# Designing a minibinder against a Cpl-7 domain protein

The target was the Cpl-7 lysozyme C-terminal domain-containing protein from Bacillus cereus.

Target sequence: MSNMDKVAAGILNAFNIQSGNSTSTPNKTNEQIADEVINGKWGNGEDRKNRLRAAGYDPAVIQALVNKKLS

Starting binder sequence: GPTKKDVVKFIKVAKKVLKKVMKMKDKKLAAKIIKAVVKRVIELAAKVSEEVVKSGYLEKLANLSSGNNYDDDDINIFILKFNQIEKILQ

This is the structural model for those sequences.
């Protein structure tokens, strides 16, 4: 465990970067995703919600934006 | 052929049909009804309005209707899209 401090910091840093950056880099914004849902690019029903989750988006947040944009 | 007013009347009926379909237990039949209703709205709107065709709304509506297993959120999207088309025709 001679490099444990650096390995631990690297793992935590990668986790923090992955967690933060996976929602903000090269991913589209929630607004952009809502537009794509409106355009039919994400499918429908539970399949859409599963695809959104897999891509790192909250389906409830996206649906609220979709409803707002279409009102 | 149909007029813009005829198509607006059809869209208003179509929205009521979609709201009833939301409550259907037979989801396969519900999907068939949704697809038939959406197809008819697209056909009628395209016949009466070049503006609606140019808007791209009909293509987006067709894309939305190509799937299966629609839930309440999908049906609300269809209704809201019908509202957008109705506004252009009025």
């Amino acid at each position: 465990m001679s490099n444990m401090d650096k390995v631990a910091a690297g793992i935590l840093n990668a986790f923090n970067i992955q967690s933060g950056n996976s929602t903000s880099t090269p991913n589209k914004t929630n607004e952009q995703i809502a537009d794509e849902v409106i355009n039919g690019k994400w499918g429908n029903g539970e399949d859409r919600k599963n695809r959104l989750r897999a891509a790192g988006y909250d389906p409830a947040v996206i649906q609220a934006l979709v409803n707002k944009k279409l009102s | 052929g149909p007029t813009k007013k005829d198509v607006v009347k059809f869209i208003k009926v179509a929205k009521k049909v979609l709201k009833k379909v939301m409550k259907m237990k037979d989801k396969k039949l519900a999907a068939k009804i949704i697809k038939a209703v959406v197809k008819r709205v697209i056909e009628l709107a395209a016949k009466v309005s070049e503006e609606v065709v140019k808007s791209g709304y009909l293509e987006k509506l067709a894309n939305l209707s190509s799937g299966n297993n629609y839930d309440d959120d999908d049906i609300n999207i269809f209704i809201l899209k019908f509202n957008q088309i109705e506004k252009i025709l009025q």

All structures and outcomes here were computed, and none has been tested at the bench.

## Trial 1: Glu51Lys + Leu80Lys

The Glu51Lys + Leu80Lys variant was a drop, predicted to bind worse than the starting design, which remained the incumbent. The replacements reversed a charge in the binder's third helix and put a charge in place of a hydrophobic side chain in its fifth. Neither design could be placed reliably on the target, so there were no contacts to explain the decline.

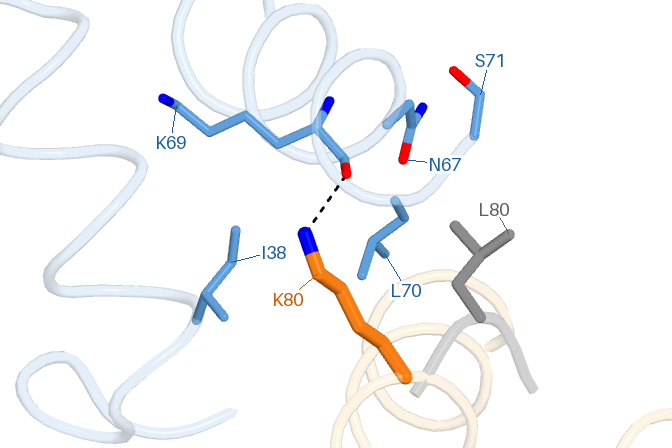
Leu80Lys near target Ile38, Asn67 and Leu70, with the old side chain gray, the new one orange and target residues blue. Throughout, dashed lines are the polar contacts of just the one model drawn; only those that persist from model to model count as bonds in the text.

## Trial 2: Asp71Glu + Gln84Val

For Asp71Glu + Gln84Val, predicted binding weakened relative to the incumbent. The first replacement lengthened an acidic loop residue, and the second exchanged a polar side chain in the fifth helix for a branched, nonpolar one. Valine suits helices less well than glutamine, which may have mattered, but the binding position was still uncertain.

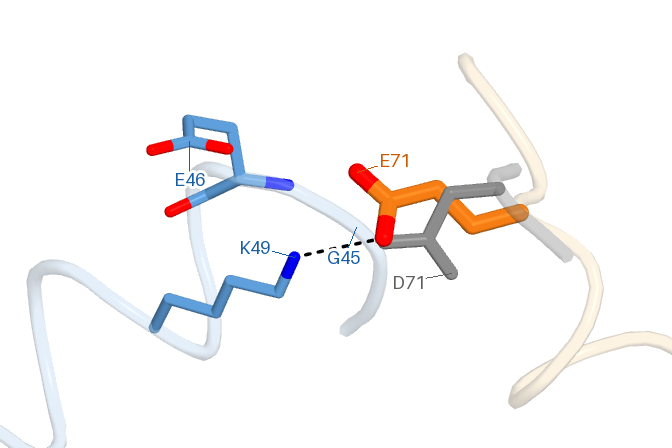
Asp71Glu beside target Gly45, Glu46 and Lys49.

## Trial 3: Asn69Arg + Asp74Ser

With Asn69Arg + Asp74Ser, the binder's modelled hold on the target loosened. Adding arginine to the loop and removing an acid from the fifth helix both made this stretch more positive. Without a trustworthy complex before or after, charge was only a possible explanation.

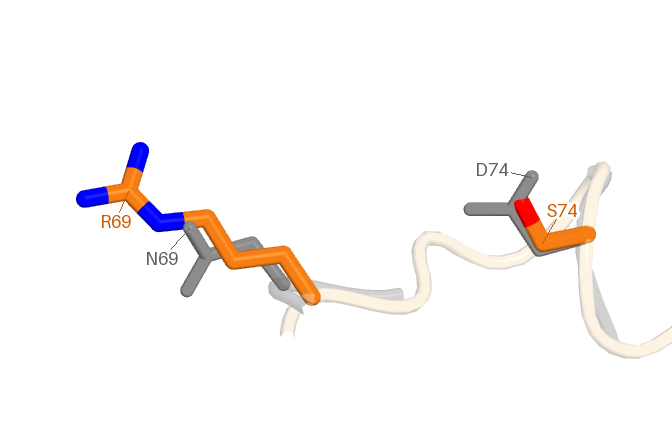
Asn69Arg and Asp74Ser, with the old binder laid onto the new pose and no target residue near enough to draw.

## Trial 4: Asn68Thr + Asp74Tyr

Predicted affinity after Asn68Thr + Asp74Tyr stood below that of the incumbent. The loop gained a branched side chain, and the fifth helix traded a small acid for an aromatic ring. Docking remained unresolved, though it was suggestive that removing binder Asp74 had again accompanied a decline.

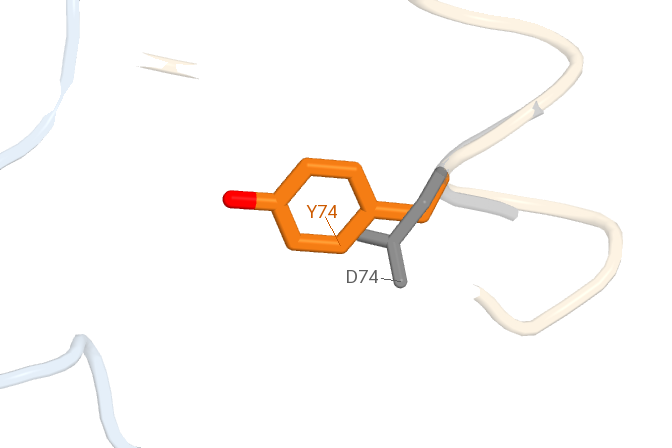
Asp74Tyr, with the old binder superposed on the new pose and no target residue within drawing range.

## Trial 5: Leu64Ile + Tyr70Trp

The Leu64Ile + Tyr70Trp variant brought no real gain or loss in predicted binding, so the incumbent stayed. Both replacements were conservative, keeping an aliphatic side chain in the fourth helix and an aromatic one in the loop. Neither settled where the binder sat.

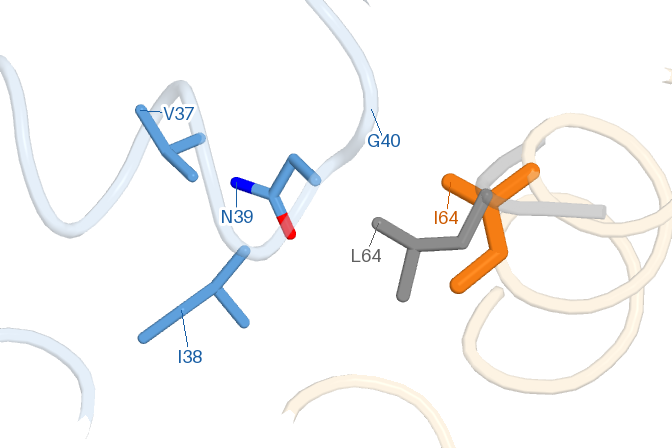
Leu64Ile near target Val37, Ile38, Asn39 and Gly40.

## Trial 6: Gly67Leu + Asp73His

The computed binding call for Gly67Leu + Asp73His was weaker than for the incumbent. Leucine would restrict a loop backbone that glycine had left flexible, while histidine removed a negative charge from the fifth helix. Either could have hurt, and there was still no dependable interface to inspect.

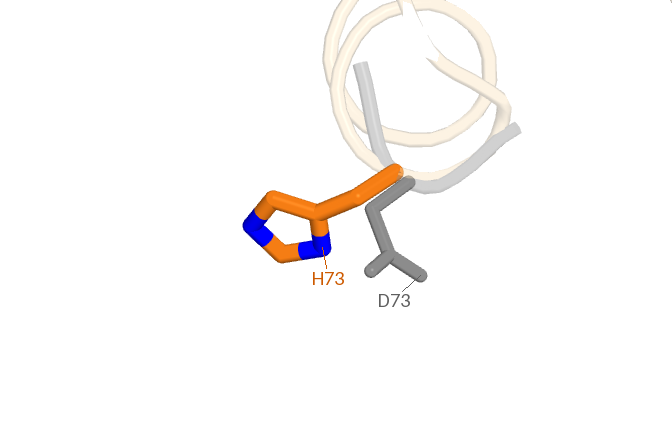
Asp73His, with the old binder laid onto the new pose and no target residue close enough to show.

## Trial 7: Asn63Lys + Gln84Lys

With Asn63Lys + Gln84Lys, the predicted hold on the target tightened, and this variant became the incumbent. The binder now had a well-defined position. Its Lys63, in the fourth helix, rested against target Gly40 in a loop, while its Lys84, in the fifth, lay against target Leu70 in a helix.

Lysine has a long hydrocarbon stem that can cover a nonpolar surface while its charged tip stays in water. That plausibly suited both sites, although the credit could not be divided between the replacements.

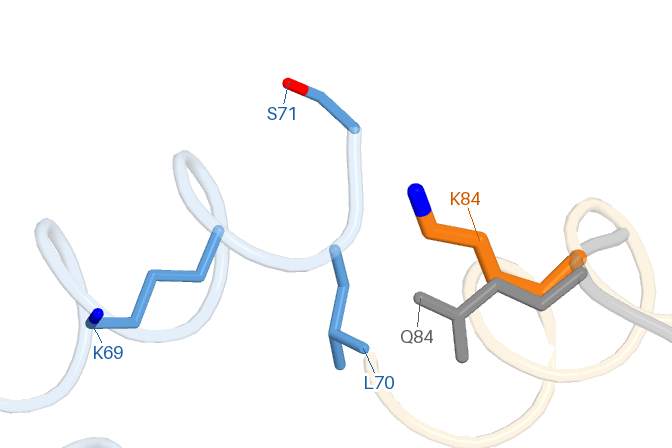
Gln84Lys beside target Lys69, Leu70 and Ser71.

## Trial 8: Asp73Asn + Ile77Leu

Modelled affinity after Asp73Asn + Ile77Leu fell far below the incumbent's. Both positions lay in the fifth helix, where binder Asp73 had formed a salt bridge with target Lys49 and touched target Gln63, and binder Ile77 had nestled against target Val66 and Leu70.

The variant no longer docked convincingly. Asparagine lacked the charge for the bridge, and leucine moved the branch point of a side chain fitted to a hydrophobic patch, so either or both could have been responsible.

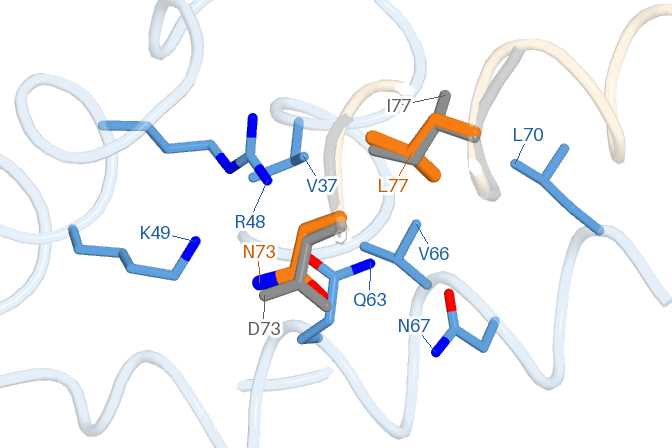
Asp73Asn and Ile77Leu laid onto the earlier pose, near target Lys49, Gln63, Val66 and Leu70.

## Trial 9: Leu64Phe + Asp73Asn

The Leu64Phe + Asp73Asn variant was predicted to bind about as well as the incumbent and was not kept. Binder Asn73 still touched target Gln63 but lost the bridge to Lys49. Binder Leu64 had grazed target Gly43 and Asn44, whereas phenylalanine brushed Val37, Ile38, Gly40, Asn44 and Arg48.

Nearby, binder Lys63 moved from target Gly40 to Asn39, and binder Asp74 gained a hydrogen bond to target Asn44. The hydrogen bonds from binder Lys60 to target Asn39 and from binder Asn68 to target Asn44 disappeared. The bridge from position 73 was thus dispensable here. That cast suspicion on Ile77Leu in trial 8, unless phenylalanine was compensating.

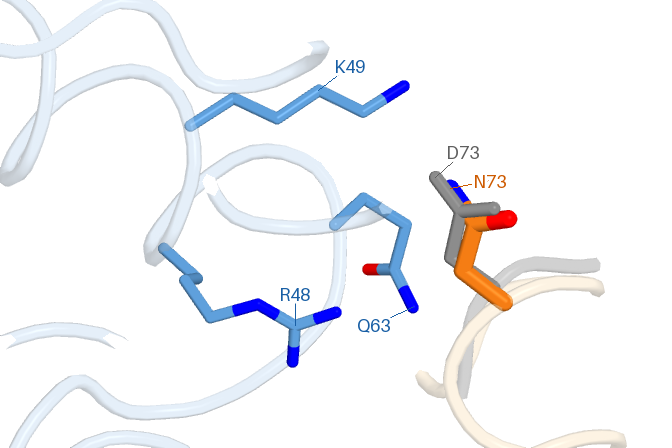
Asp73Asn beside target Arg48, Lys49 and Gln63.

## Trial 10: Gly67Gln + Lys81Glu

For Gly67Gln + Lys81Glu, predicted binding weakened sharply, and the binder lost its defined position. Its Gly67 had only skimmed target Asn44. Its Lys81, in the fifth helix, had lain against target Ile38 and Leu70 and hydrogen-bonded to the Ile38 backbone.

Glutamate could not donate that bond and would bring a charge closer to the hydrophobic patch. Glutamine might also have disturbed a loop shape that depended on glycine.

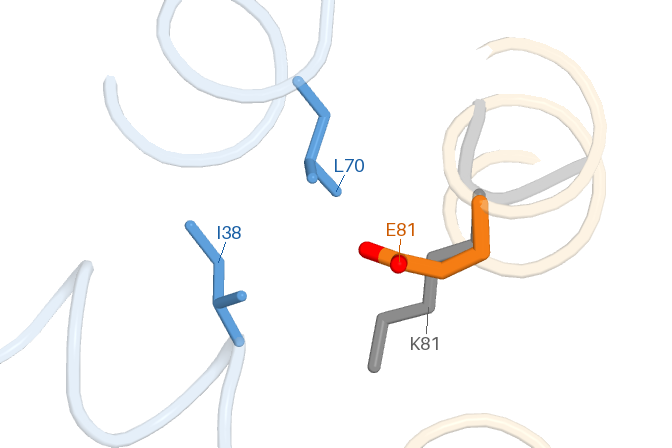
Lys81Glu laid onto the earlier pose, next to target Ile38 and Leu70.

## Trial 11: Asp73Tyr + Asp74Leu

With Asp73Tyr + Asp74Leu, the modelled hold loosened greatly, leaving no reliable complex. Binder Asp73 had paired with target Lys49. Binder Asp74 had formed a salt bridge with target Arg48, hydrogen-bonded to the Gly45 backbone and leaned on Asn44. Larger, uncharged side chains probably made poor partners for this polar, positively charged region.

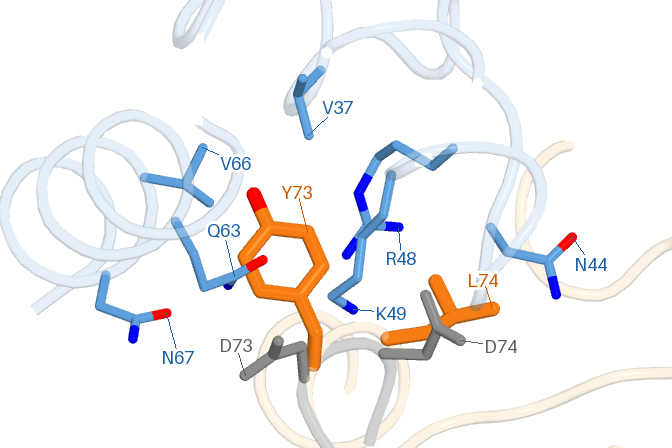
Asp73Tyr and Asp74Leu laid onto the earlier pose, near target Asn44, Arg48, Lys49 and Gln63.

## Trial 12: Asp74Glu + Lys84Ile

Expected affinity after Asp74Glu + Lys84Ile stood far below the incumbent's, and docking again became uncertain. Glutamate kept the charge at binder position 74, but its extra length may have spoiled the simultaneous fit to target Arg48 and the Gly45 backbone. Isoleucine at 84 offered a shorter, branched substitute for the lysine that had covered target Leu70. Both were plausible causes.

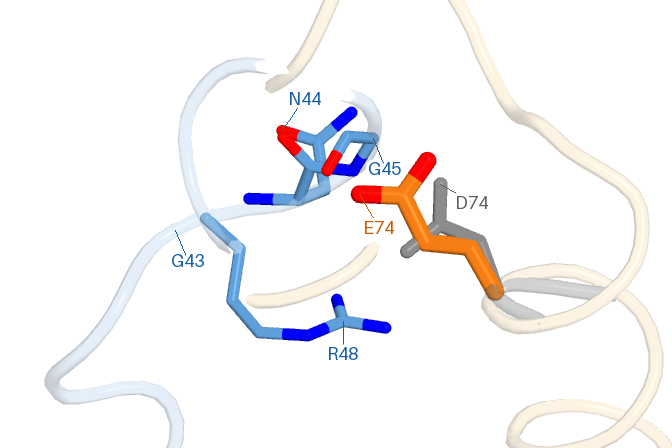
Asp74Glu laid onto the earlier pose, beside target Asn44, Gly45 and Arg48.

## Trial 13: Met22Lys + Lys81Ile

The Met22Lys + Lys81Ile variant was a keeper, predicted to bind far better, and became the incumbent. Binder position 22, in the first helix, had no persistent target contact with either side chain. At 81, isoleucine kept the contact with target Leu70 but gave up lysine's contact and backbone hydrogen bond with target Ile38. Binder Lys60 now reached Ile38, and binder Lys63 shifted from target Gly40 to Asn39.

A fully nonpolar side chain likely suited Leu70 better than a charged one, consistent with the glutamate result in trial 10. Still, Met22Lys could have helped indirectly, through the binder's fold.

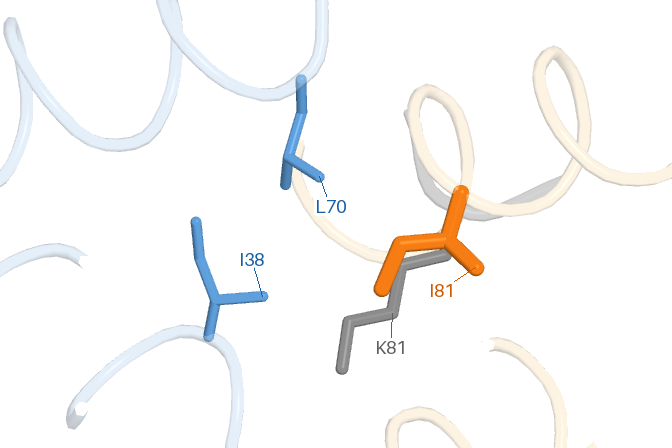
Lys81Ile beside target Ile38 and Leu70.

## Trial 14: Asn68Gln + Lys84Gln

The computed binding call for Asn68Gln + Lys84Gln was essentially unchanged, and the incumbent stayed. Binder residue 68 kept its hydrogen bond to target Asn44, as expected for a bond made through the backbone. At binder position 84, glutamine preserved lysine's contact with target Leu70 and its hydrogen bond to the Ser71 backbone, adding another to the Leu70 backbone. A long side chain with a hydrogen-bond donor apparently sufficed, even without a charge.

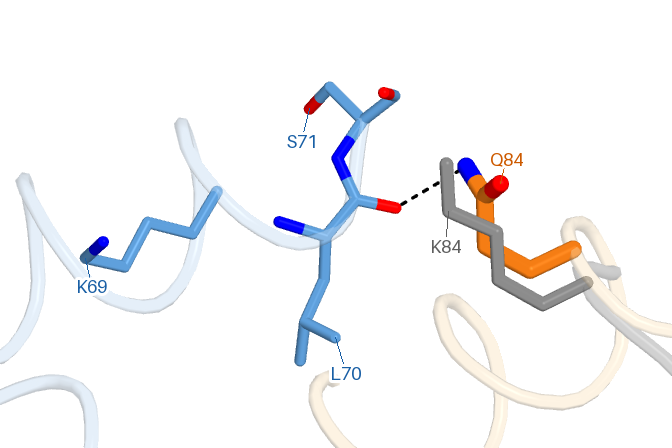
Lys84Gln beside target Lys69, Leu70 and Ser71.

## Trial 15: Gly67Ser + Asp73Tyr

With Gly67Ser + Asp73Tyr, the predicted hold became far looser, and the binder could no longer be placed with confidence. Tyrosine removed the bridge to target Lys49. Since asparagine had been tolerated in trial 9, crowding near target Gln63 seemed a likelier problem than lost charge alone. Even a small serine might also have strained the binder's loop beside target Asn44.

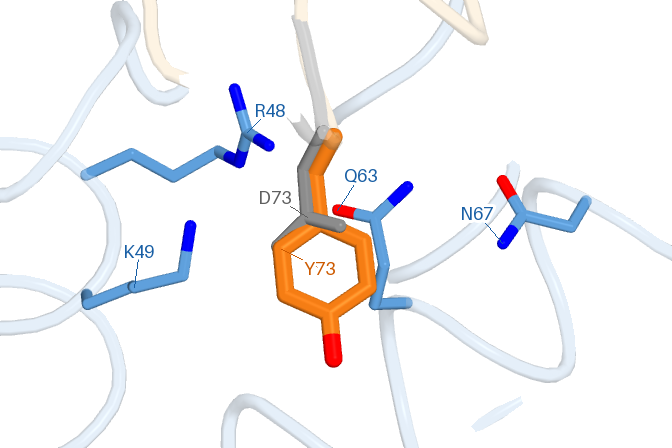
Asp73Tyr laid onto the earlier pose, near target Arg48, Lys49, Gln63 and Asn67.

## Trial 16: Gly67Tyr + Lys84Pro

Predicted affinity after Gly67Tyr + Lys84Pro stood far below the incumbent's, and the binder shifted on the target. Where glycine had barely reached target Asn44, tyrosine lay against Gly43 and Asn44 and hydrogen-bonded to the Gly40 backbone. Proline, which tends to break helices, lost lysine's contacts with target Leu70 and Ser71.

Binder Lys63 regained target Gly40, and the backbone bond to target Asn44 passed from binder Asn68 to Asn69. Binder Lys60 no longer rested on target Asn39, nor binder Tyr70 on Asn44. The new contacts apparently did not repay the disruption.

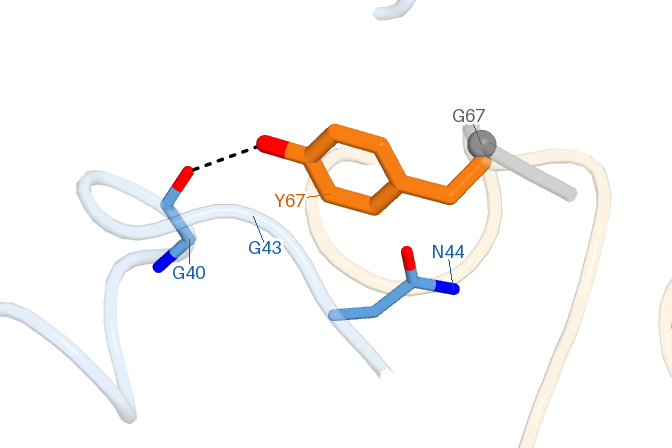
Gly67Tyr near target Gly40, Gly43 and Asn44, with the old binder laid onto the new pose.

## What the target wants from a binder

The best design came from trial 13 and carried Met22Lys + Asn63Lys + Lys81Ile + Gln84Lys. It had a confidently modelled interface and was predicted to bind far better than the start.

Final binder sequence: GPTKKDVVKFIKVAKKVLKKVKKMKDKKLAAKIIKAVVKRVIELAAKVSEEVVKSGYLEKLAKLSSGNNYDDDDINIFILIFNKIEKILQ

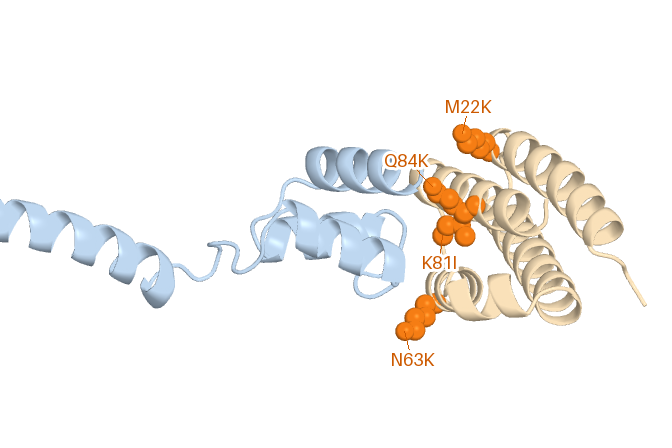
The final complex, with the target pale blue, the binder pale orange and side chains differing from the start as orange spheres.

The predictions favored a nonpolar face on the binder's fifth helix, with Ile77 against target Val66, Leu80 against target Asn67 and Leu70, and Ile81 against target Leu70. Beside these, binder position 84 suited lysine or glutamine, able to cover Leu70 and hydrogen-bond to the target's terminal backbone.

They also favored short acids facing the target's basic patch, with binder Asp74 meeting target Arg48 and the Gly45 backbone, and binder Asp71 and Asp73 meeting target Lys49. Every variant replacing Asp74 fared worse, while position 73 accepted asparagine in one pairing. Along target Ile38 to Asn44, the interface rested on binder Lys60, Lys63, Leu64, Tyr70 and the backbone of Asn68.

The predictions argued against replacing binder Gly67, putting bulky rings at 73, placing an acid at 81, or using valine, isoleucine or proline at 84. Because every trial paired its replacements, each of these preferences remained an inference.